# Shaping a minibinder against the copper chaperone CopZ

A histidine stood at the edge of our site, between the two cysteines of a copper-binding motif. It belonged to the target, the copper chaperone CopZ from Staphylococcus saprophyticus subsp. saprophyticus, and facing it was a helical minibinder of 93 residues.

The target sequence: MATETIQVEGMSCDHCKHAVETALTELDGVSTADVSLEAGNVKVDFDDDKVTMPQMKDAIEDQGYDVK

The starting binder: SSRRERVEKLERRVEKAWENAKLGLIDEVRERDLSKEELRRRVRRRMREINKMIRKIFERKIKGMPEEDGARVREKMMEEKERALREVMRVIN

In silico complex, binder last:
Amino acid sequence: MATETIQVEGMSCDHCKHAVETALTELDGVSTADVSLEAGNVKVDFDDDKVTMPQMKDAIEDQGYDVK
Amino acid sequence: SSRRERVEKLERRVEKAWENAKLGLIDEVRERDLSKEELRRRVRRRMREINKMIRKIFERKIKGMPEEDGARVREKMMEEKERALREVMRVIN
Repeated sequence: MATETIQVEGMSCDHCKHAVETALTELDGVSTADVSLEAGNVKVDFDDDKVTMPQMKDAIEDQGYDVK
Repeated sequence: SSRRERVEKLERRVEKAWENAKLGLIDEVRERDLSKEELRRRVRRRMREINKMIRKIFERKIKGMPEEDGARVREKMMEEKERALREVMRVIN
């Protein structure tokens, strides 16, 4: 089980927060995703045997938000 | 074919990205105590910023695709942007 914080641009509202958190938790291997709109990031707890950083970044980008 | 499926998948992701953008802009319009003129100016500025970001994302994803396939995704981006703008402006009006 691993934890990472991913920097994300373009998240400006509660809808943005919900969209990113949902997209990440739908990935097999992600247990929690917690967006901070104030910090512009998402803290993700995940099983690194099941999901990779590129997969998580792709899920965020598919919602229309840029990953740093 | 798998080629066609890849393009269609990207088109659906473009739709999702612009739907999220639209919903966020509608929230901004409804939360702010601004005149209609000020809301329209804000929405147009925000749309330019959002479009730049979405294009950056999807231009990376279509890099290396056949030109015809990339052009379809680019057309979809333009169509969805225009649809989102119309819908947000309708909320202001």

The binder's first helix ran past that histidine, His15, and the target's Gln63, Asp62 and Asp58. Its second helix met the target's Glu61 and the loops around Gly10 and Tyr65.

Every structure and every change in binding here was computed, and none was measured. A script chose the mutations, always in the binder, and applied them to the best design so far.

## Arg46Trp, Met53Leu and Lys56Tyr

We began on the second helix. Arg46 hydrogen-bonded to the target's Ser12, Met53 lay against its Glu9, Gly10, Tyr65 and Asp66, and Lys56 formed a salt bridge with its Asp66.

Predicted binding was about the same, so the starting design stayed. Trp46 found no steady partner, Leu53 retained only the target's Gly10, and Tyr56 grazed its Glu9. The binder shifted, and new contacts between its Arg13 and the target's Glu61 may have offset the losses.

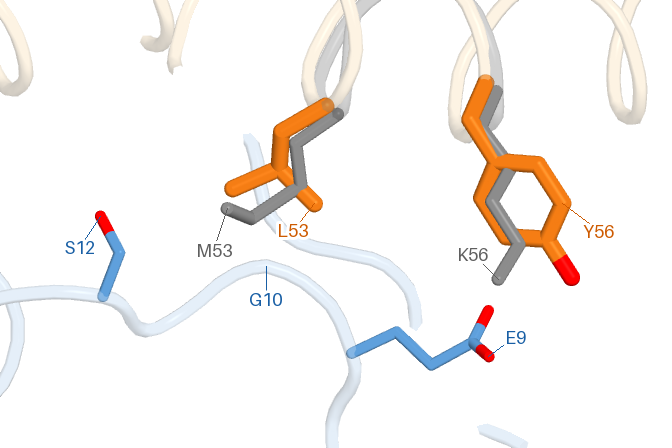
Met53Leu and Lys56Tyr near target Glu9, Gly10 and Ser12, with the old binder overlaid on the new pose, old side chains gray, new ones orange and target residues blue. Here and below, any dashes link polar atoms that lie close in one sampled model; only those that persist from model to model count as bonds in the text.

## Ala17Gln, Leu23Asn and Gly24Leu

On the first helix, Ala17 brushed the target's Asp62, Gln63 and Gly64, Leu23 rested on its His15, and Gly24 lightly touched its Cys13 and His15.

This design was far inferior by the score and was dropped. The binder could no longer be placed with confidence. Larger side chains at 17 and 24 may have crowded the target, though no single mutation could be blamed.

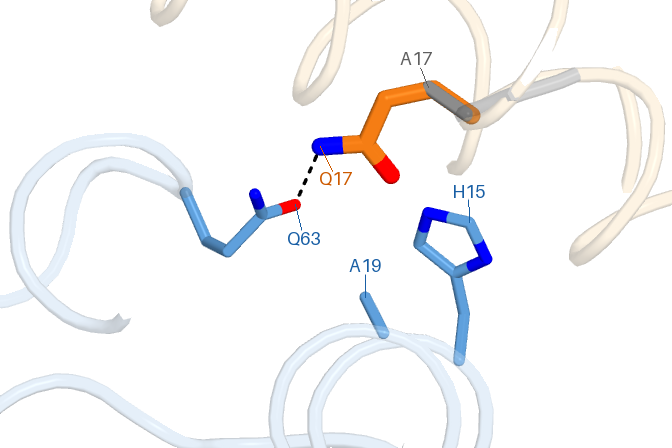
Ala17Gln near target His15, Ala19 and Gln63, with the old binder overlaid on the new pose.

## Ala17Gly, Arg44Glu and Asn51Asp

Here Ala17, beside the target's Asp62, Gln63 and Gly64, lost its methyl group. Arg44 and Asn51, on the second helix, had no lasting contact with the target.

The result was predicted to bind far more tightly, and all three mutations were carried forward. Neither new acid engaged the target, but the binder moved: its Arg13 gained a salt bridge to target Glu61, and its Asn20 a hydrogen bond to target Tyr65, while its Met53 and Lys56 gave up some packing. Removing the methyl plausibly allowed this seating, though this design alone could not establish that.

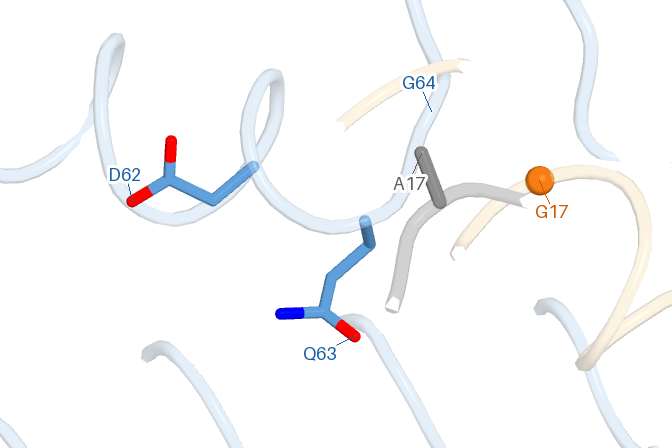
Ala17Gly beside target Asp62, Gln63 and Gly64.

## Leu23Thr

Leu23, leaning on the target's His15, became a smaller, more polar threonine.

By the score this was slightly superior, making it the best design so far. Thr23 lay against the same histidine, so the contacts did not explain the gain. Perhaps a polar side chain suited the imidazole's surroundings a little better.

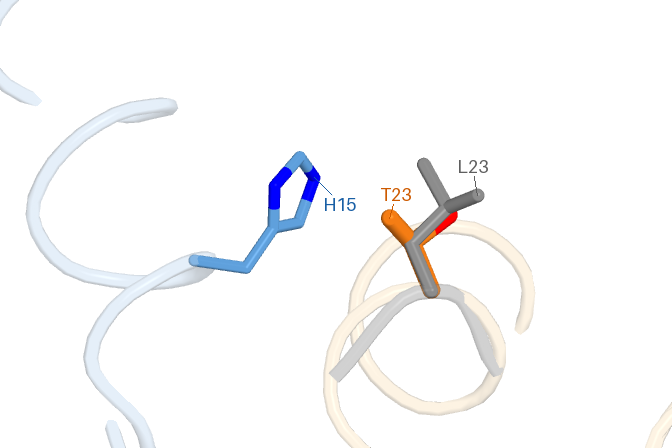
Leu23Thr beside target His15.

## Asn20Thr, Met53Val and Lys61Tyr

Asn20, on the first helix, hydrogen-bonded to the target's His15, Tyr65 and Gln63 backbone. On the second, Met53 covered target Gly10, and the binder's Lys61 paired with the target's Glu61 and Asp66.

Predicted binding became far weaker, and the mutations were discarded. No reliable arrangement of the complex emerged. Losing either the amide's hydrogen bonds or the lysine's charge could have been costly, but their effects could not be separated from the valine's.

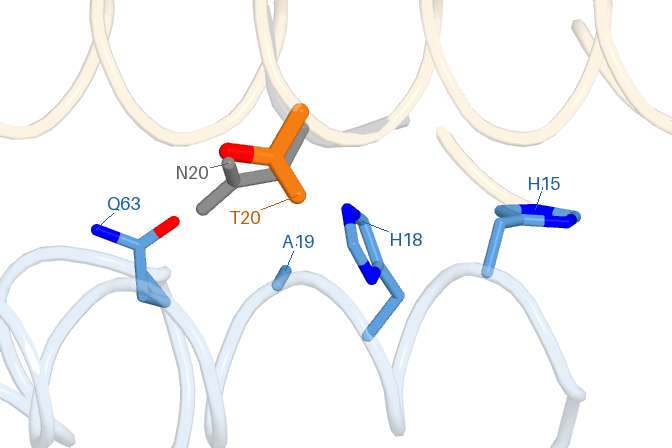
Asn20Thr near target His15, His18, Ala19 and Gln63, with the old binder overlaid on the new pose.

## Gly17Ala

This design put the methyl back on Gly17, which only skimmed the target's Gln63 and Gly64.

It was predicted to bind far more weakly, so glycine stayed. Ala17 again brushed target Asp62 as well, and the binder shifted, losing the links from Arg13 to target Glu61 and from Asn20 to target Tyr65. Those were the very contacts that had arrived with glycine. With position 17 now isolated, it appeared that one methyl group could decide how the whole helix sat.

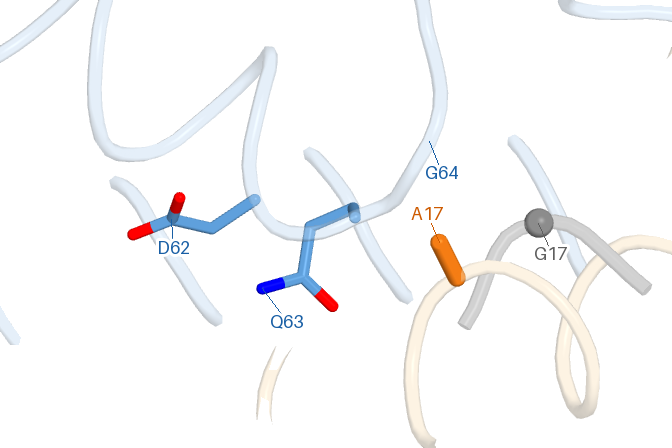
Gly17Ala beside target Asp62, Gln63 and Gly64.

## Thr23Glu, Gly24Arg and Met53Leu

Thr23 rested on the target's His15, Gly24 just reached its Cys13 and His15, and Met53 lay over its Gly10.

The combination proved far inferior by the score and was set aside. Its placement was too uncertain to read contacts from. As in the earlier design containing Gly24Leu, a bulky residue had replaced glycine near the target's cysteine loop, which suggested crowding without proving it.

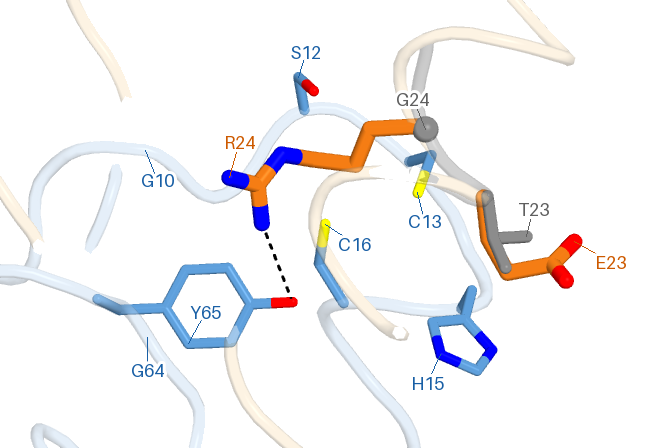
Gly24Arg and Thr23Glu near target Ser12, Cys13, His15, Cys16 and Tyr65, with the old binder overlaid on the new pose.

## Thr23Leu, Asp27Gly and Lys76Arg

Thr23, against the target's His15, returned to leucine. Asp27, a turn farther along, grazed the same histidine, while Lys76 on the third helix had no steady target partner.

This design was predicted to bind more weakly and was not kept. Leu23 still met target His15, and neither Gly27 nor Arg76 held a contact. The binder's Arg46 gained a hydrogen bond to the target's Ser12 backbone, and its Ile57 reached target Tyr65. Undoing the threonine's small benefit and putting a flexible glycine in the helix may both have counted against it.

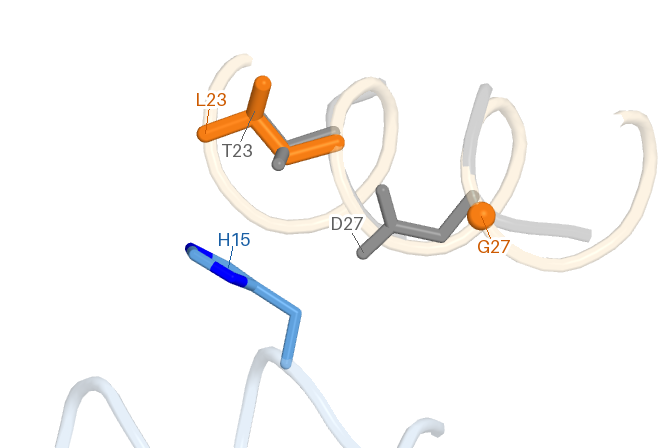
Thr23Leu and Asp27Gly beside target His15.

## Thr23Glu

Next, glutamate alone replaced Thr23, the neighbor of the target's His15.

The two designs were about level by the score, and threonine remained. Glu23 kept the histidine contact, so the position seemed to accept quite different polar side chains. This also moved suspicion for the Thr23Glu, Gly24Arg and Met53Leu result toward the other two mutations.

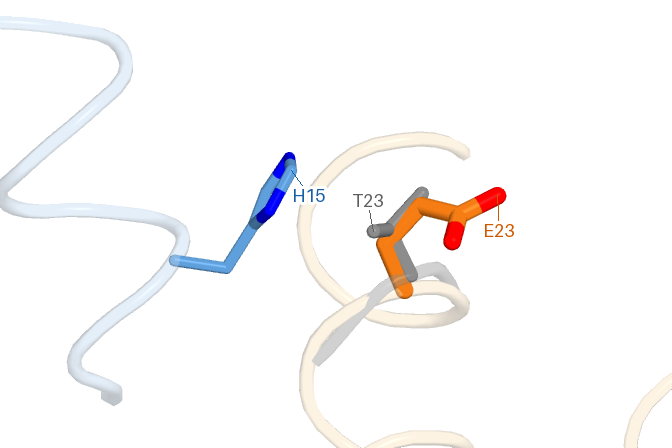
Thr23Glu beside target His15.

## Asn20Gln

This mutation kept the amide of Asn20 but set it one carbon farther out. That amide had been hydrogen-bonding to the target's His15, Tyr65 and Gln63 backbone.

Far weaker binding was predicted, and asparagine stayed. The glutamine design had no trustworthy docking position. Hydrogen bonds depend on distance and angle, so reaching these partners together probably required both the chemistry and the length of asparagine.

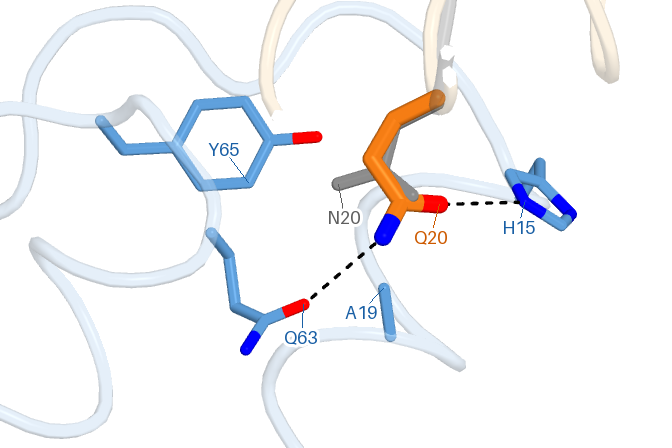
Asn20Gln among target His15, Ala19, Gln63 and Tyr65.

## Arg46Leu

Arg46, on the second helix, by now made only glancing contact with the target's Ser12. It became leucine.

Predicted binding hardly moved, and the mutation was not adopted. Leu46 had no steady partner, while the binder's Met53 and Ile57 picked up packing against target Glu9 and Tyr65, respectively. The arginine had apparently contributed little.

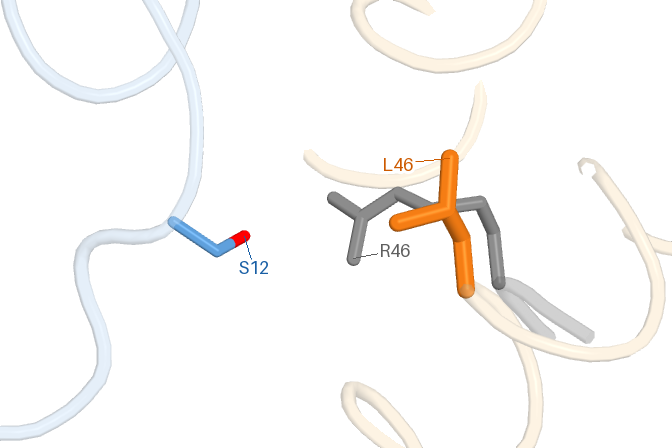
Arg46Leu near target Ser12.

## Arg55Met

Methionine replaced Arg55, a second-helix residue with no persistent target contact.

The score was essentially unchanged, and so arginine stayed. Met55 did not engage the target either, which likely explained the indifference. Nearby, the binder's Ile57 traded target Glu9 for Tyr65.

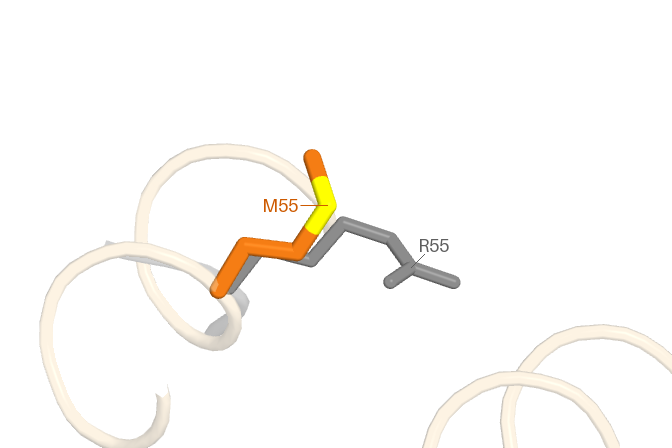
Arg55Met, with no target residue close enough to be drawn.

## Lys61Asn

The binder's Lys61 formed salt bridges with the target's Glu61 and Asp66. Asparagine shortened the side chain and removed its charge.

This design was predicted to bind about equally well and was not carried forward. Asn61 merely brushed target Asp66, and the binder's Ile57 again exchanged target Glu9 for Tyr65. Salt bridges exposed to water often bring little net benefit, which may have been the case here.

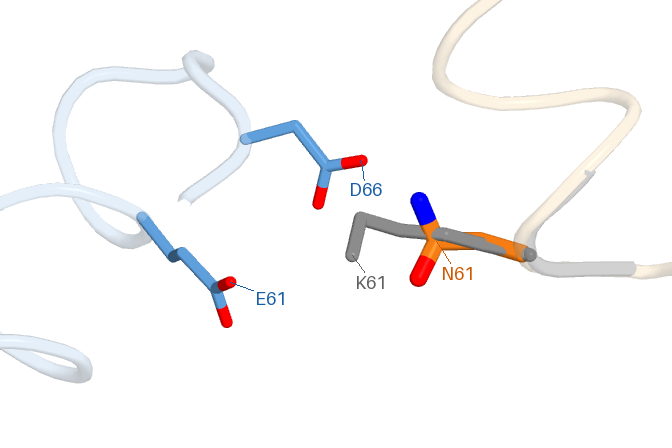
Lys61Asn beside target Glu61 and Asp66.

## Met53Arg

Met53, lying over the target's Gly10, became a positively charged arginine.

By the score this was far inferior, so methionine was retained. Arg53 touched target Gly10 and Asp66 and hydrogen-bonded to the target's Gly64 backbone. But the binder shifted, separating Arg13 from target Glu61 and breaking the hydrogen bond from Asn20 to target Tyr65. The arginine seemed to gain its local contacts at the expense of the overall seating.

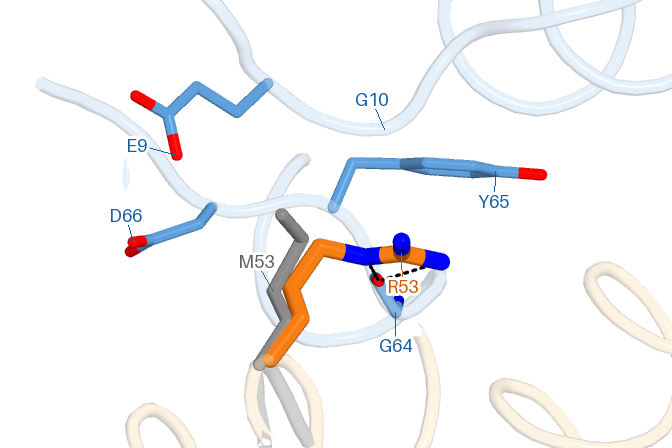
Met53Arg near target Glu9, Gly10, Gly64, Tyr65 and Asp66, with the old binder overlaid on the new pose.

## Lys16Thr

Back on the first helix, Lys16 lay along the target's Gln63. A short, branched threonine took its place.

The design was predicted to bind far more weakly and was dropped. Thr16 still touched target Gln63, yet the binder moved, and its Arg13 lost salt bridges to the target's Asp58 and Glu61. Lysine's charge may have suited this acidic region, or threonine's branching may have disturbed the helix.

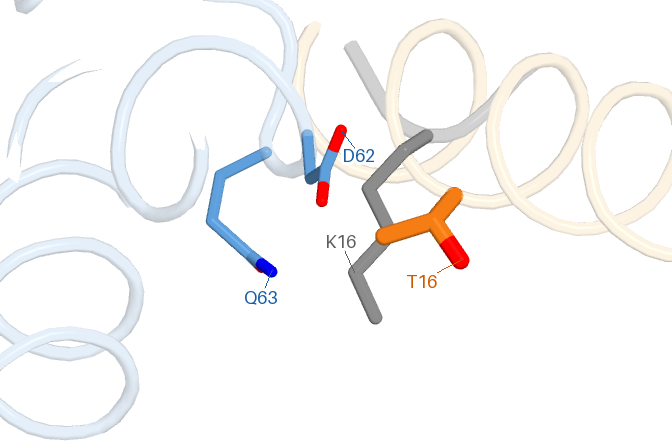
Lys16Thr beside target Asp62 and Gln63.

## Lys56Ser

In the best design so far, Lys56 on the second helix lay against the target's Glu9 and formed a salt bridge with it. Here it became serine.

The new design was slightly superior by the score, and serine was carried forward. Ser56 hydrogen-bonded to the same glutamate, and the binder's Ile57 gained packing against target Tyr65. A short side chain may have been less costly to hold in place than a long, flexible lysine.

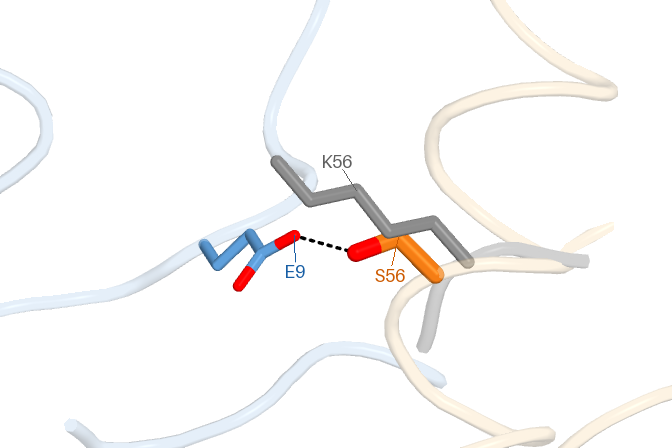
Lys56Ser beside target Glu9.

## Ser56Glu

Glutamate then replaced Ser56, the hydrogen-bond partner of the target's Glu9.

There was little difference in predicted binding, and serine stayed. Glu56 made no lasting contact, and the binder's Ile57 lost touch with target Glu9. The serine's hydrogen bond therefore seemed dispensable, and its earlier gain may have owed more to removing lysine.

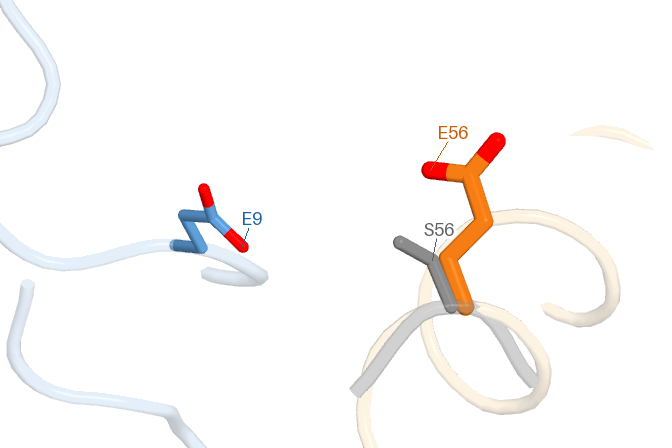
Ser56Glu near target Glu9.

## Ala17Gly, Leu23Thr, Arg44Glu, Asn51Asp and Lys56Ser together

The best design overall carried these five mutations. It was predicted to bind far more tightly than the start, with a confidently modelled interface.

Its sequence: SSRRERVEKLERRVEKGWENAKTGLIDEVRERDLSKEELRRRVERRMREIDKMIRSIFERKIKGMPEEDGARVREKMMEEKERALREVMRVIN

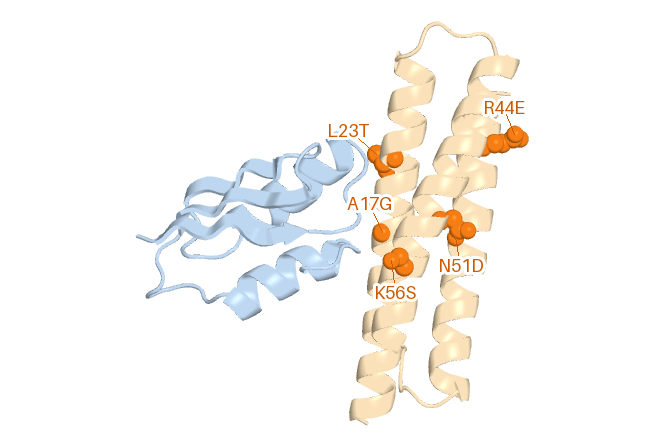
The final complex, with the target pale blue, the binder pale orange and side chains that differ from the start as orange spheres.

So what did this target want from a binder? On the first helix, the predictions favored glycine at 17, lysine over threonine at 16, and asparagine at 20, bonded to the target's His15, Tyr65 and Gln63 backbone. The favored seating also let Arg13, itself never mutated, pair with the target's Asp58, Glu61 and Asp62. At 23, against target His15, threonine had a slight edge over leucine, and glutamate did about as well as threonine.

On the second helix, the predictions favored hydrophobic methionine over arginine at 53, against target Gly10, and mildly preferred serine to lysine at 56. Ile57 lay against the target's Glu9, Tyr65 and Asp66, and Arg60 paired with those two acids, though neither was varied. Binder positions 46, 55 and 61 tolerated the single mutations tried.

The changes to avoid, by these predictions, were even a methyl at 17, a longer amide at 20, threonine at 16 and arginine at 53. Bulk at 24 was also suspect, although it was never tested alone.